# A minibinder against a Bacteroides BT-3987-like N-terminal domain-containing protein

Target sequence: MKIRFYKLLTLSLLLIIGGACIEDNCDYDTLFPEEYNVVFALKNSLNETYIVDRSAETSIYTVTVLKGGAQPTMTGDVKIEPWTVEEIGDYGATIGRTYKLLPSTAYTLSETDLHFDGTVRGTDILVTFNQTAVYDFITNNSDAICVLPLRLVSQQNVDSEKESVLIEVKVK

Starting binder: SEEEIKEKIKELIYENKDKAQKAINELFGDDIGFFANRLTLEDLLEILEKMDSKTLKKYLKILEQ

In silico complex, binder last:
Amino acid sequence: MKIRFYKLLTLSLLLIIGGACIEDNCDYDTLFPEEYNVVFALKNSLNETYIVDRSAETSIYTVTVLKGGAQPTMTGDVKIEPWTVEEIGDYGATIGRTYKLLPSTAYTLSETDLHFDGTVRGTDILVTFNQTAVYDFITNNSDAICVLPLRLVSQQNVDSEKESVLIEVKVK
Amino acid sequence: SEEEIKEKIKELIYENKDKAQKAINELFGDDIGFFANRLTLEDLLEILEKMDSKTLKKYLKILEQ
């Protein structure tokens, strides 16, 4: 929608004088602050638990990425990445927990770079755990909480309250 | 007047911010998604100042329900 003033073209005074139009509709494009045009969020809660069962054929956890915002047809790009060892250690210290970061060899992500073309509001990323690697890691670090912390990163906005999931991984 | 409508809406926003946020979702449909619950009081007031007369009247009707 646009309130029409087709002044410009711009081009010289004749094109600029194309006349102001009185439009019936408000221009939604400017109603909300631009930071709300596209907003990414995880559907998952910050704290999630996943139990690896070696008797199962696969161990897959689903991370759901949502695209919202005031401009639903605008395209968007978002990445998902693990936290650093320093970040999870610092976070654990603030809440009195000892976390150990699950090594990258113990899992795979089905995608890390997501493009939303404006036709879908959500997509899933599958976290596939290597059952043996997870079991060995947890067994060797039994005095810590094994975690896979993931966060969204974008040049567009990310909802700060829904930007991360900390997947506490346990074994059966 | 528009000014009277804006002033009444400001009173309703101050009285119940959660209702004012939810009314934004109803006014613009599901297109706003999950972000309306993140709008601050300052955001709501800024948006209000940008609303045209038709939108102001619709927003007021929703808020008064």

All structures here were modeled, and every effect on binding is a computed estimate that no experiment has tested.

## Binder helices 2 to 5 and the connecting loops

The first variant combined F28->Y, I32->L and K50->Q, and its predicted affinity declined from the baseline, which was the starting design. The mutations added a hydroxyl in helix 2, moved a side-chain branch in helix 3 and removed a charge from helix 4. Neither binder could be placed reliably on the target, so contacts offered no explanation.

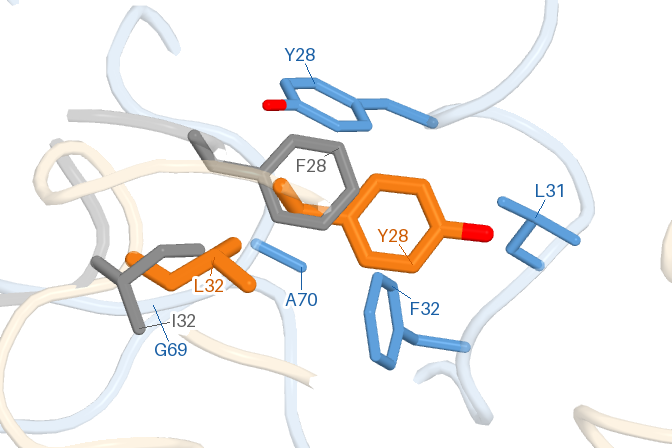
F28->Y and I32->L with target Y28, L31, F32 and A70; old side chains are gray, new ones orange and target residues blue. Throughout, dashed lines are the polar contacts of just the one model drawn; a bond that most other predictions lack is treated as absent in the text.

With M51->Q, the complex was predicted to be looser than the baseline's. A hydrophobic loop residue became polar, but docking stayed uncertain and the cause was unclear.

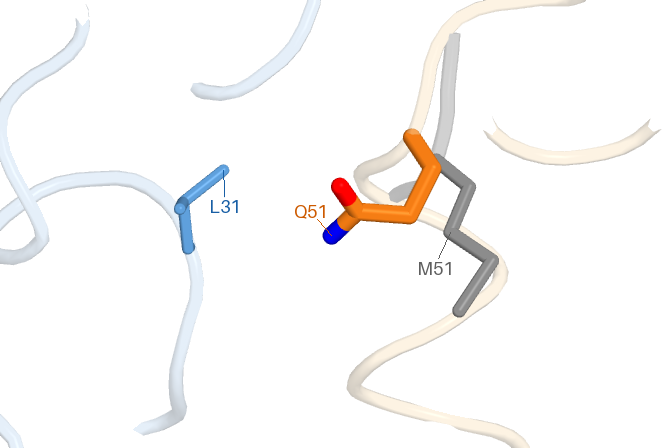
M51->Q with target L31, the old binder overlaid on the new pose.

The D31->L variant seemed, by prediction, to bind less strongly than the baseline. Trading this helix 3 carboxylate for a hydrocarbon side chain left the binding mode unresolved.

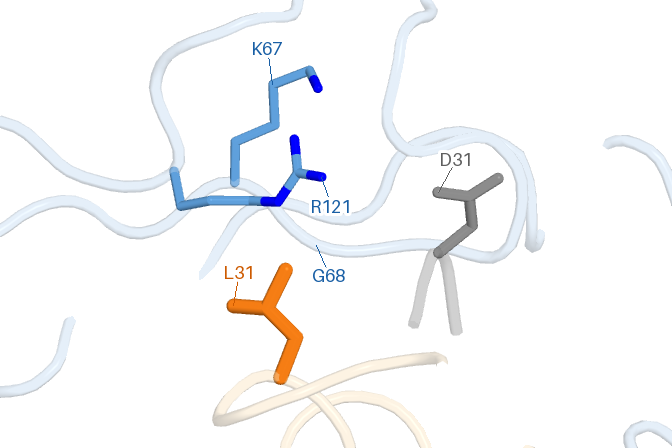
D31->L with target K67, G68 and R121, the old binder overlaid on the new pose.

Together, F28->R, L39->F and E46->L were predicted to hinder binding. They put a charge in helix 2, a ring in the loop after helix 3 and a hydrophobic group in helix 4. Again there were no dependable contacts to interpret.

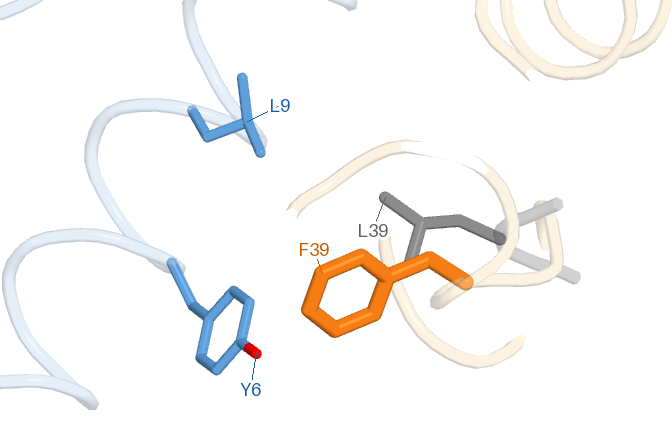
L39->F with target Y6 and L9, the old binder overlaid on the new pose.

For D31->N, D52->S and T55->Q, the affinity estimate improved on the baseline, and a well-defined complex appeared. In it, binder N31 made a main-chain hydrogen bond to the backbone of target G69 and also hydrogen-bonded to target R121. Binder S52, in a loop, had no lasting contact, while Q55 in helix 5 grazed target D24, D27 and L31. N31 was the most engaged, but its contribution was not isolated. All three mutations entered the baseline.

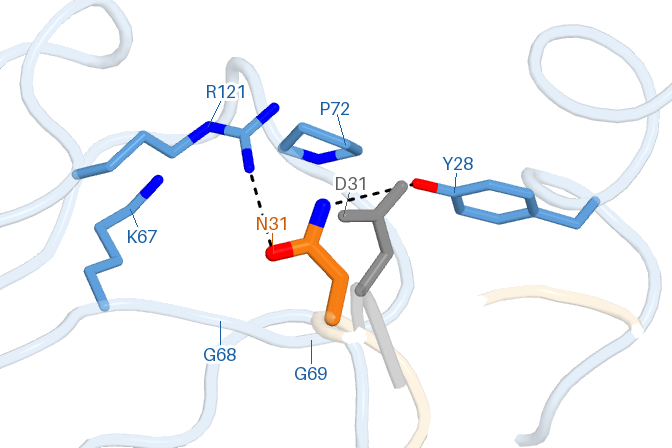
D31->N with target K67, G68, G69 and R121, the old binder overlaid on the new pose.

## Helix 3 and its surroundings

The complex bearing N31->D, F35->L and Q55->F was predicted to be far looser than the baseline's, and its geometry became uncertain. Binder F35 had nestled among target F32, Y36, V39, G69 and A70, a largely nonpolar patch that a smaller leucine may fill poorly. The simultaneous changes beside target R121 and in binder helix 5 kept that explanation tentative.

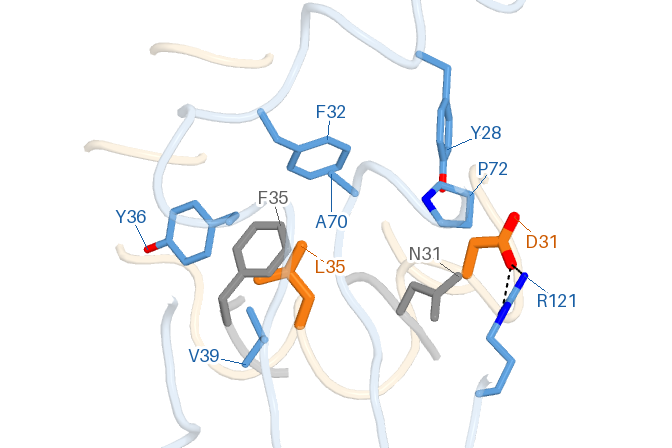
F35->L and N31->D with target F32, Y36, V39, A70 and R121.

In the model, the F34->H variant bound much less strongly than the baseline. Binder F34 had rested on target strand residues V39, F40, A41, L66, K67 and G68, whereas the histidine variant found no dependable placement. A polar imidazole was probably a poor match for this mostly hydrophobic surface.

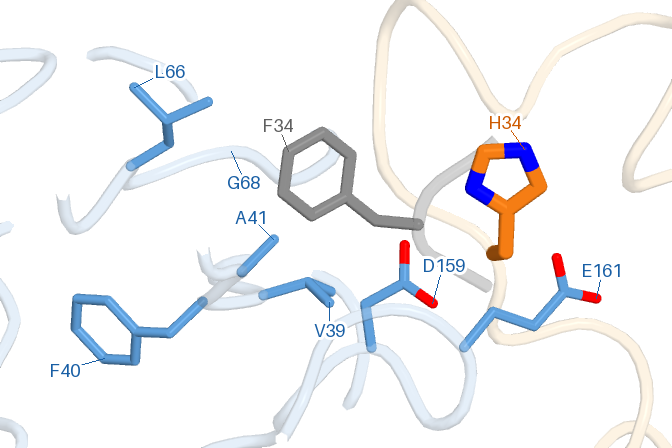
F34->H with target V39, F40, A41, L66 and G68.

I32->M was predicted to hinder binding severely. Binder I32 had lain against target Y28, F32 and A70, and with methionine the docking became unreliable. Since both residues are hydrophobic, the longer, more flexible side chain may simply have fitted badly.

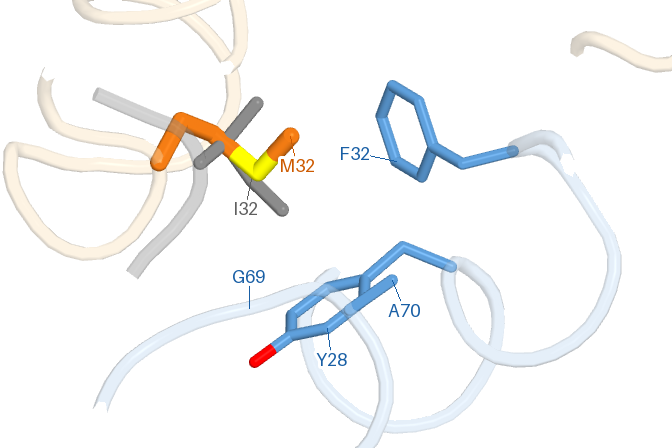
I32->M with target Y28, F32 and A70, the variant overlaid on the earlier pose.

For D18->E, R38->K and D43->H, predicted affinity fell below the baseline and the pose became doubtful. Binder R38 had leaned on target Y36, made a backbone hydrogen bond with it and hydrogen-bonded to the main chain of target V158. Binder D43 had only brushed target P33 and Y36, and D18 had no persistent partner. The loss could not be assigned to any one mutation.

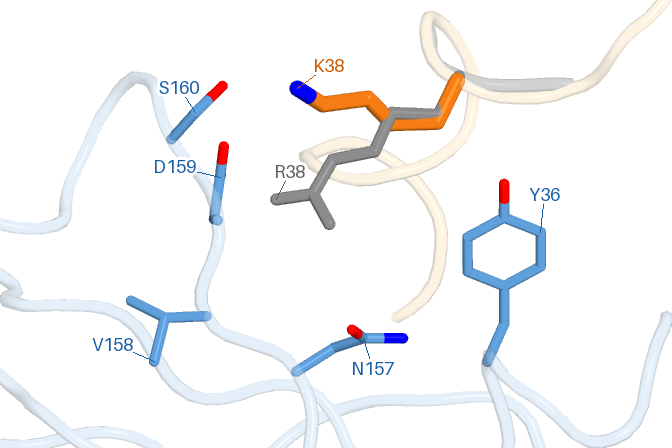
R38->K with target Y36, V158, D159 and S160, the variant overlaid on the earlier pose.

With G33->L, D43->N and I47->L, the complex was expected to be looser than the baseline's, and no clear binding mode remained. Binder I47 in helix 4 had pressed against target F32, D43 was peripheral, and G33 had no regular contact. Reshaping position 47 or adding bulk at position 33 could each have disturbed the fit.

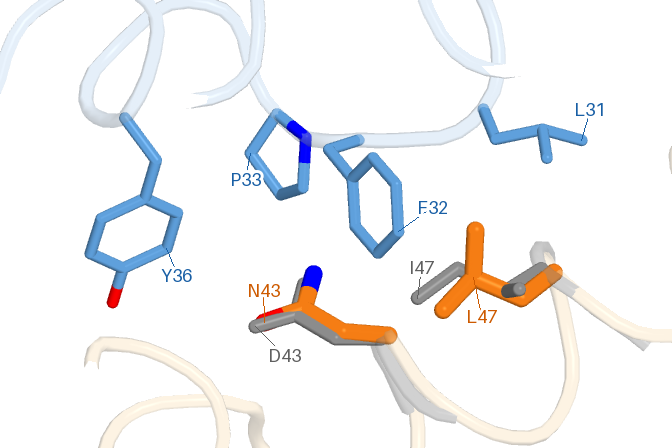
I47->L and D43->N with target L31, F32, P33 and Y36, the variant overlaid on the earlier pose.

The variant with N31->D, F34->L and K54->E appeared, as modeled, to bind about as strongly as the baseline. Binder D31 kept the backbone hydrogen bond to target G69 and formed a salt bridge with target R121, so asparagine was not essential there. Binder L34 reached only target V39 and G68, and E54 lost the lysine's faint contact with target D24. The salt bridge may have offset the reduced packing. The baseline stayed unchanged.

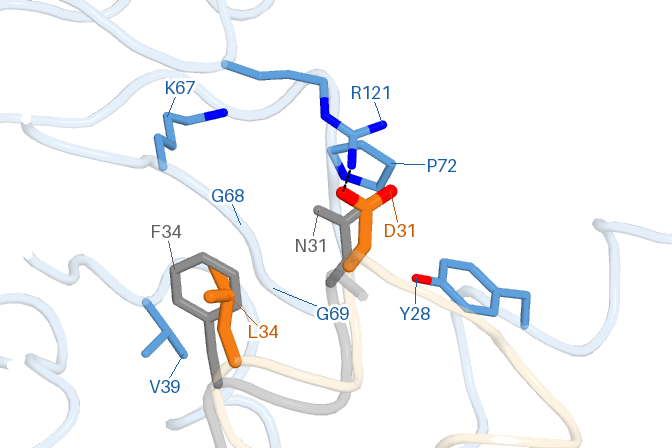
F34->L and N31->D with target V39, G68, G69 and R121.

F35->Y was predicted to hinder binding greatly, and the complex lost its defined arrangement. The only addition was a hydroxyl on the ring that had sat among target F32, Y36, V39, G69 and A70. That site probably lacked either the room or a hydrogen-bond partner for it.

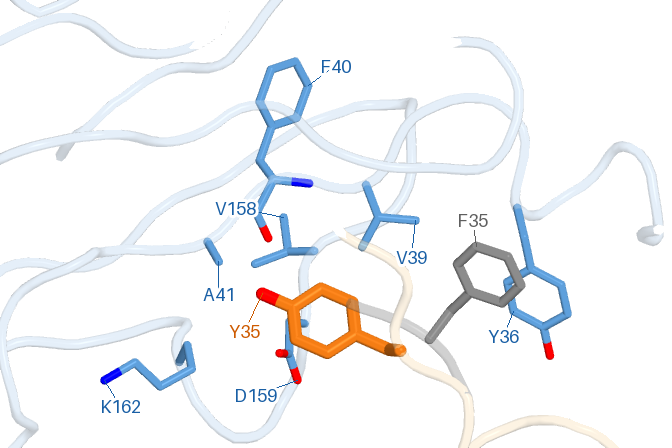
F35->Y with target Y36, V39, F40 and A41, the variant overlaid on the earlier pose.

For I32->V, the affinity estimate rose far above the baseline. Binder V32 kept the contact with target F32 but gave up those isoleucine had made with target Y28 and A70, so added contact at this position did not explain the gain. Taken with the methionine result, this suggested a cramped site where a shorter side chain let helix 3 seat better. V32 joined the baseline.

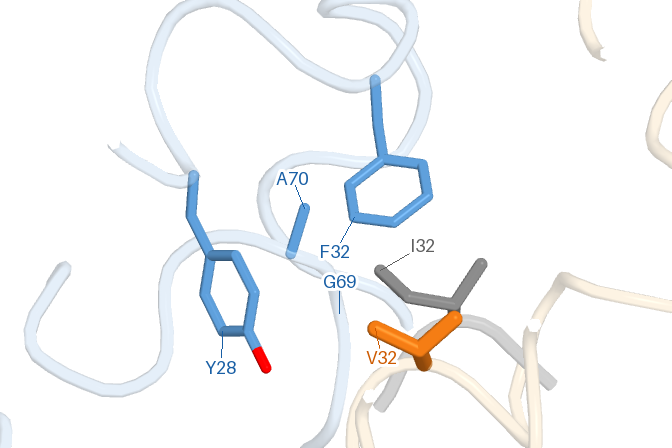
I32->V with target Y28, F32, G69 and A70.

## Helix 4 and the neighboring helices

The complex carrying K50->L, M51->N and S52->R was predicted to be much looser than the baseline's, with no trustworthy placement. Binder K50 had hydrogen-bonded to the backbone of target T30 and lain along target L31, which binder M51 also grazed; S52 had no consistent contact. Leucine cannot donate a side-chain hydrogen bond, a plausible cost, although the loop changed too.

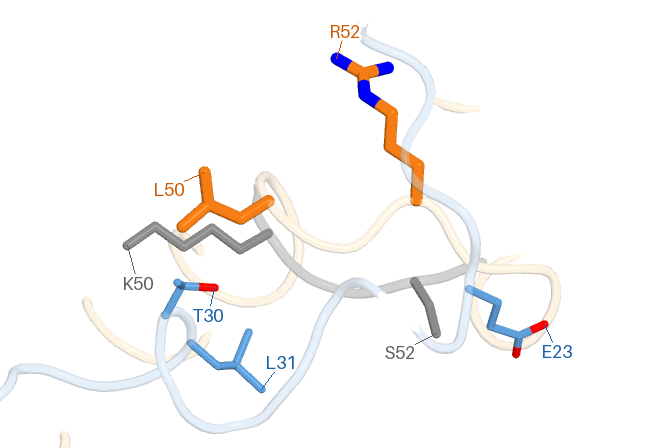
K50->L and S52->R with target E23, T30 and L31, the variant overlaid on the earlier pose.

The F34->V variant was computed to bind far less strongly than the baseline. Binder V34 still met target V39 and G68, but lost the ring's contacts with target A41, L66 and K67. Valine was probably too short to cover the strands. Leucine had reached the same residues without an overall loss, but it is larger and had come with other mutations in an earlier baseline.

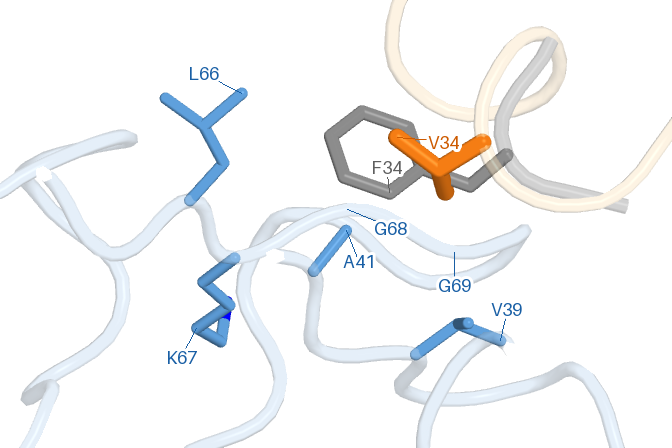
F34->V with target V39, A41, L66, K67 and G68.

Together, Y14->I, R38->K and L41->V were predicted to help binding. In the baseline, binder R38 had contacted target Y36, hydrogen-bonded to S160 and formed a salt bridge with D159. K38 kept the first two interactions and paired with target E161 instead. Binder positions 14 (helix 1) and 41 (helix 4) had no sustained target contact before or after, and binder F28 lost a backbone hydrogen bond with target Y28. Because R38->K had also appeared in a variant predicted to be weaker, lysine alone could not be credited. All three mutations were carried into the baseline.

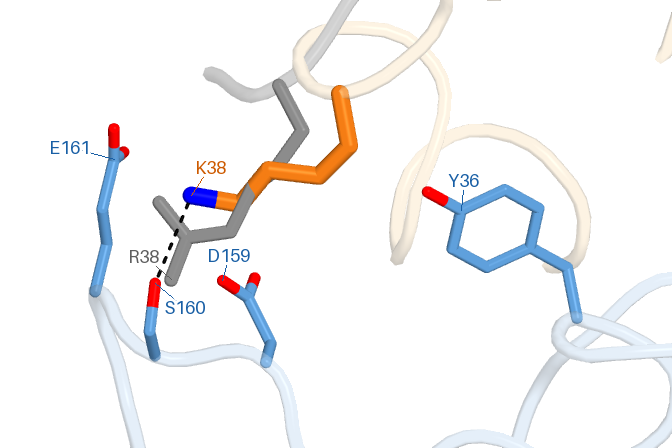
R38->K with target Y36, D159, S160 and E161.

For F35->L, D43->N and Q55->V, predicted affinity dropped far below the baseline, and the docking became ambiguous. Binder D43 had merely skimmed target P33, as Q55 had target C26 and L31. Removing the well-surrounded ring of binder F35 was therefore the likeliest cause, though leucine was not tested alone.

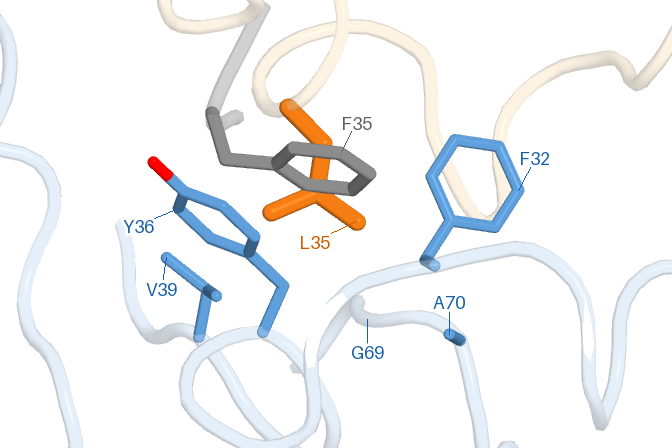
F35->L with target F32, Y36, V39, G69 and A70.

With F28->A, F34->A and F35->R, the complex was expected to be far looser than the baseline's, and the model settled on no clear pose. Binder F28 had covered target Y28, L31 and F32, while binder F34 covered the strands and F35 the patch between. The variant removed all of these rings and put a charge at a nonpolar site, probably dismantling the hydrophobic center of the interface.

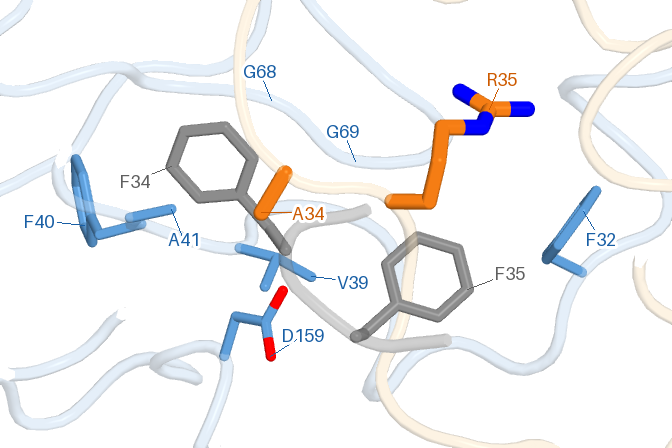
F34->A and F35->R with target F32, V39, A41, G68 and G69.

The variant with F35->L, K38->E and K50->T was predicted to bind much less strongly than the baseline and could not be positioned with confidence. Besides losing the ring at binder position 35, it placed a negative charge where K38 had paired with target E161. It also shortened the side chain that had reached the backbone of target T30. Any of these could have contributed.

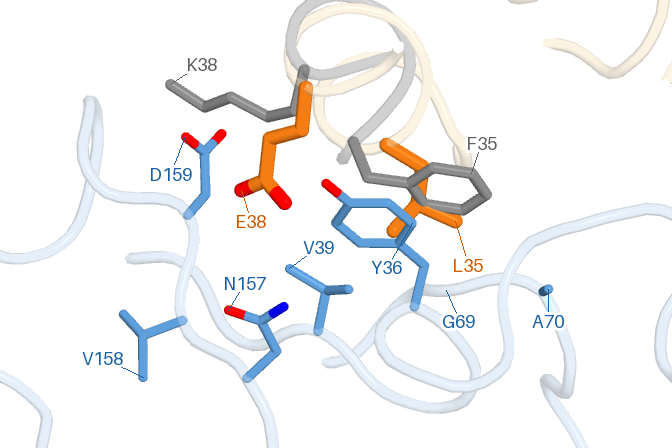
F35->L and K38->E with target Y36, V39, A70 and D159, the variant overlaid on the earlier pose.

## What the target favors

The best design carried Y14->I, D31->N, I32->V, R38->K, L41->V, D52->S and T55->Q. It had a confidently modeled interface and was predicted to bind far better than the start.

Best design: SEEEIKEKIKELIIENKDKAQKAINELFGDNVGFFANKLTVEDLLEILEKMSSKQLKKYLKILEQ

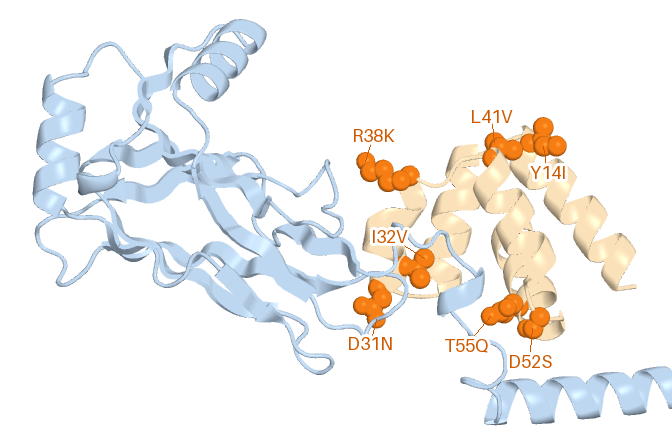
The whole final complex, with the target pale blue, the binder pale orange and side chains that differ from the start as orange spheres.

The predictions favored a hydrophobic center on binder helix 3. Position 34 did best with phenylalanine across target V39, A41 and L66 to G68, with leucine tolerated in one combination. Position 35 favored phenylalanine among target F32, Y36, V39, G69 and A70, and position 32 a compact valine against target F32. Binder I24, F28, L39 and I47 extended the nonpolar contact over target Y28, L31, F32, P33 and Y36, though none was tested alone.

At the rim, the models favored polar partners, on evidence mostly from combined mutations: asparagine or aspartate at binder position 31 by target G69 and R121, a positive side chain at 38 facing target D159 to E161, and lysine at 50 reaching the backbone of target T30.

The clearest substitutions to avoid, each predicted to be very costly by itself, were methionine at binder position 32, histidine or valine at 34, and tyrosine at 35. Every variant that replaced binder F35 was predicted to bind far more weakly.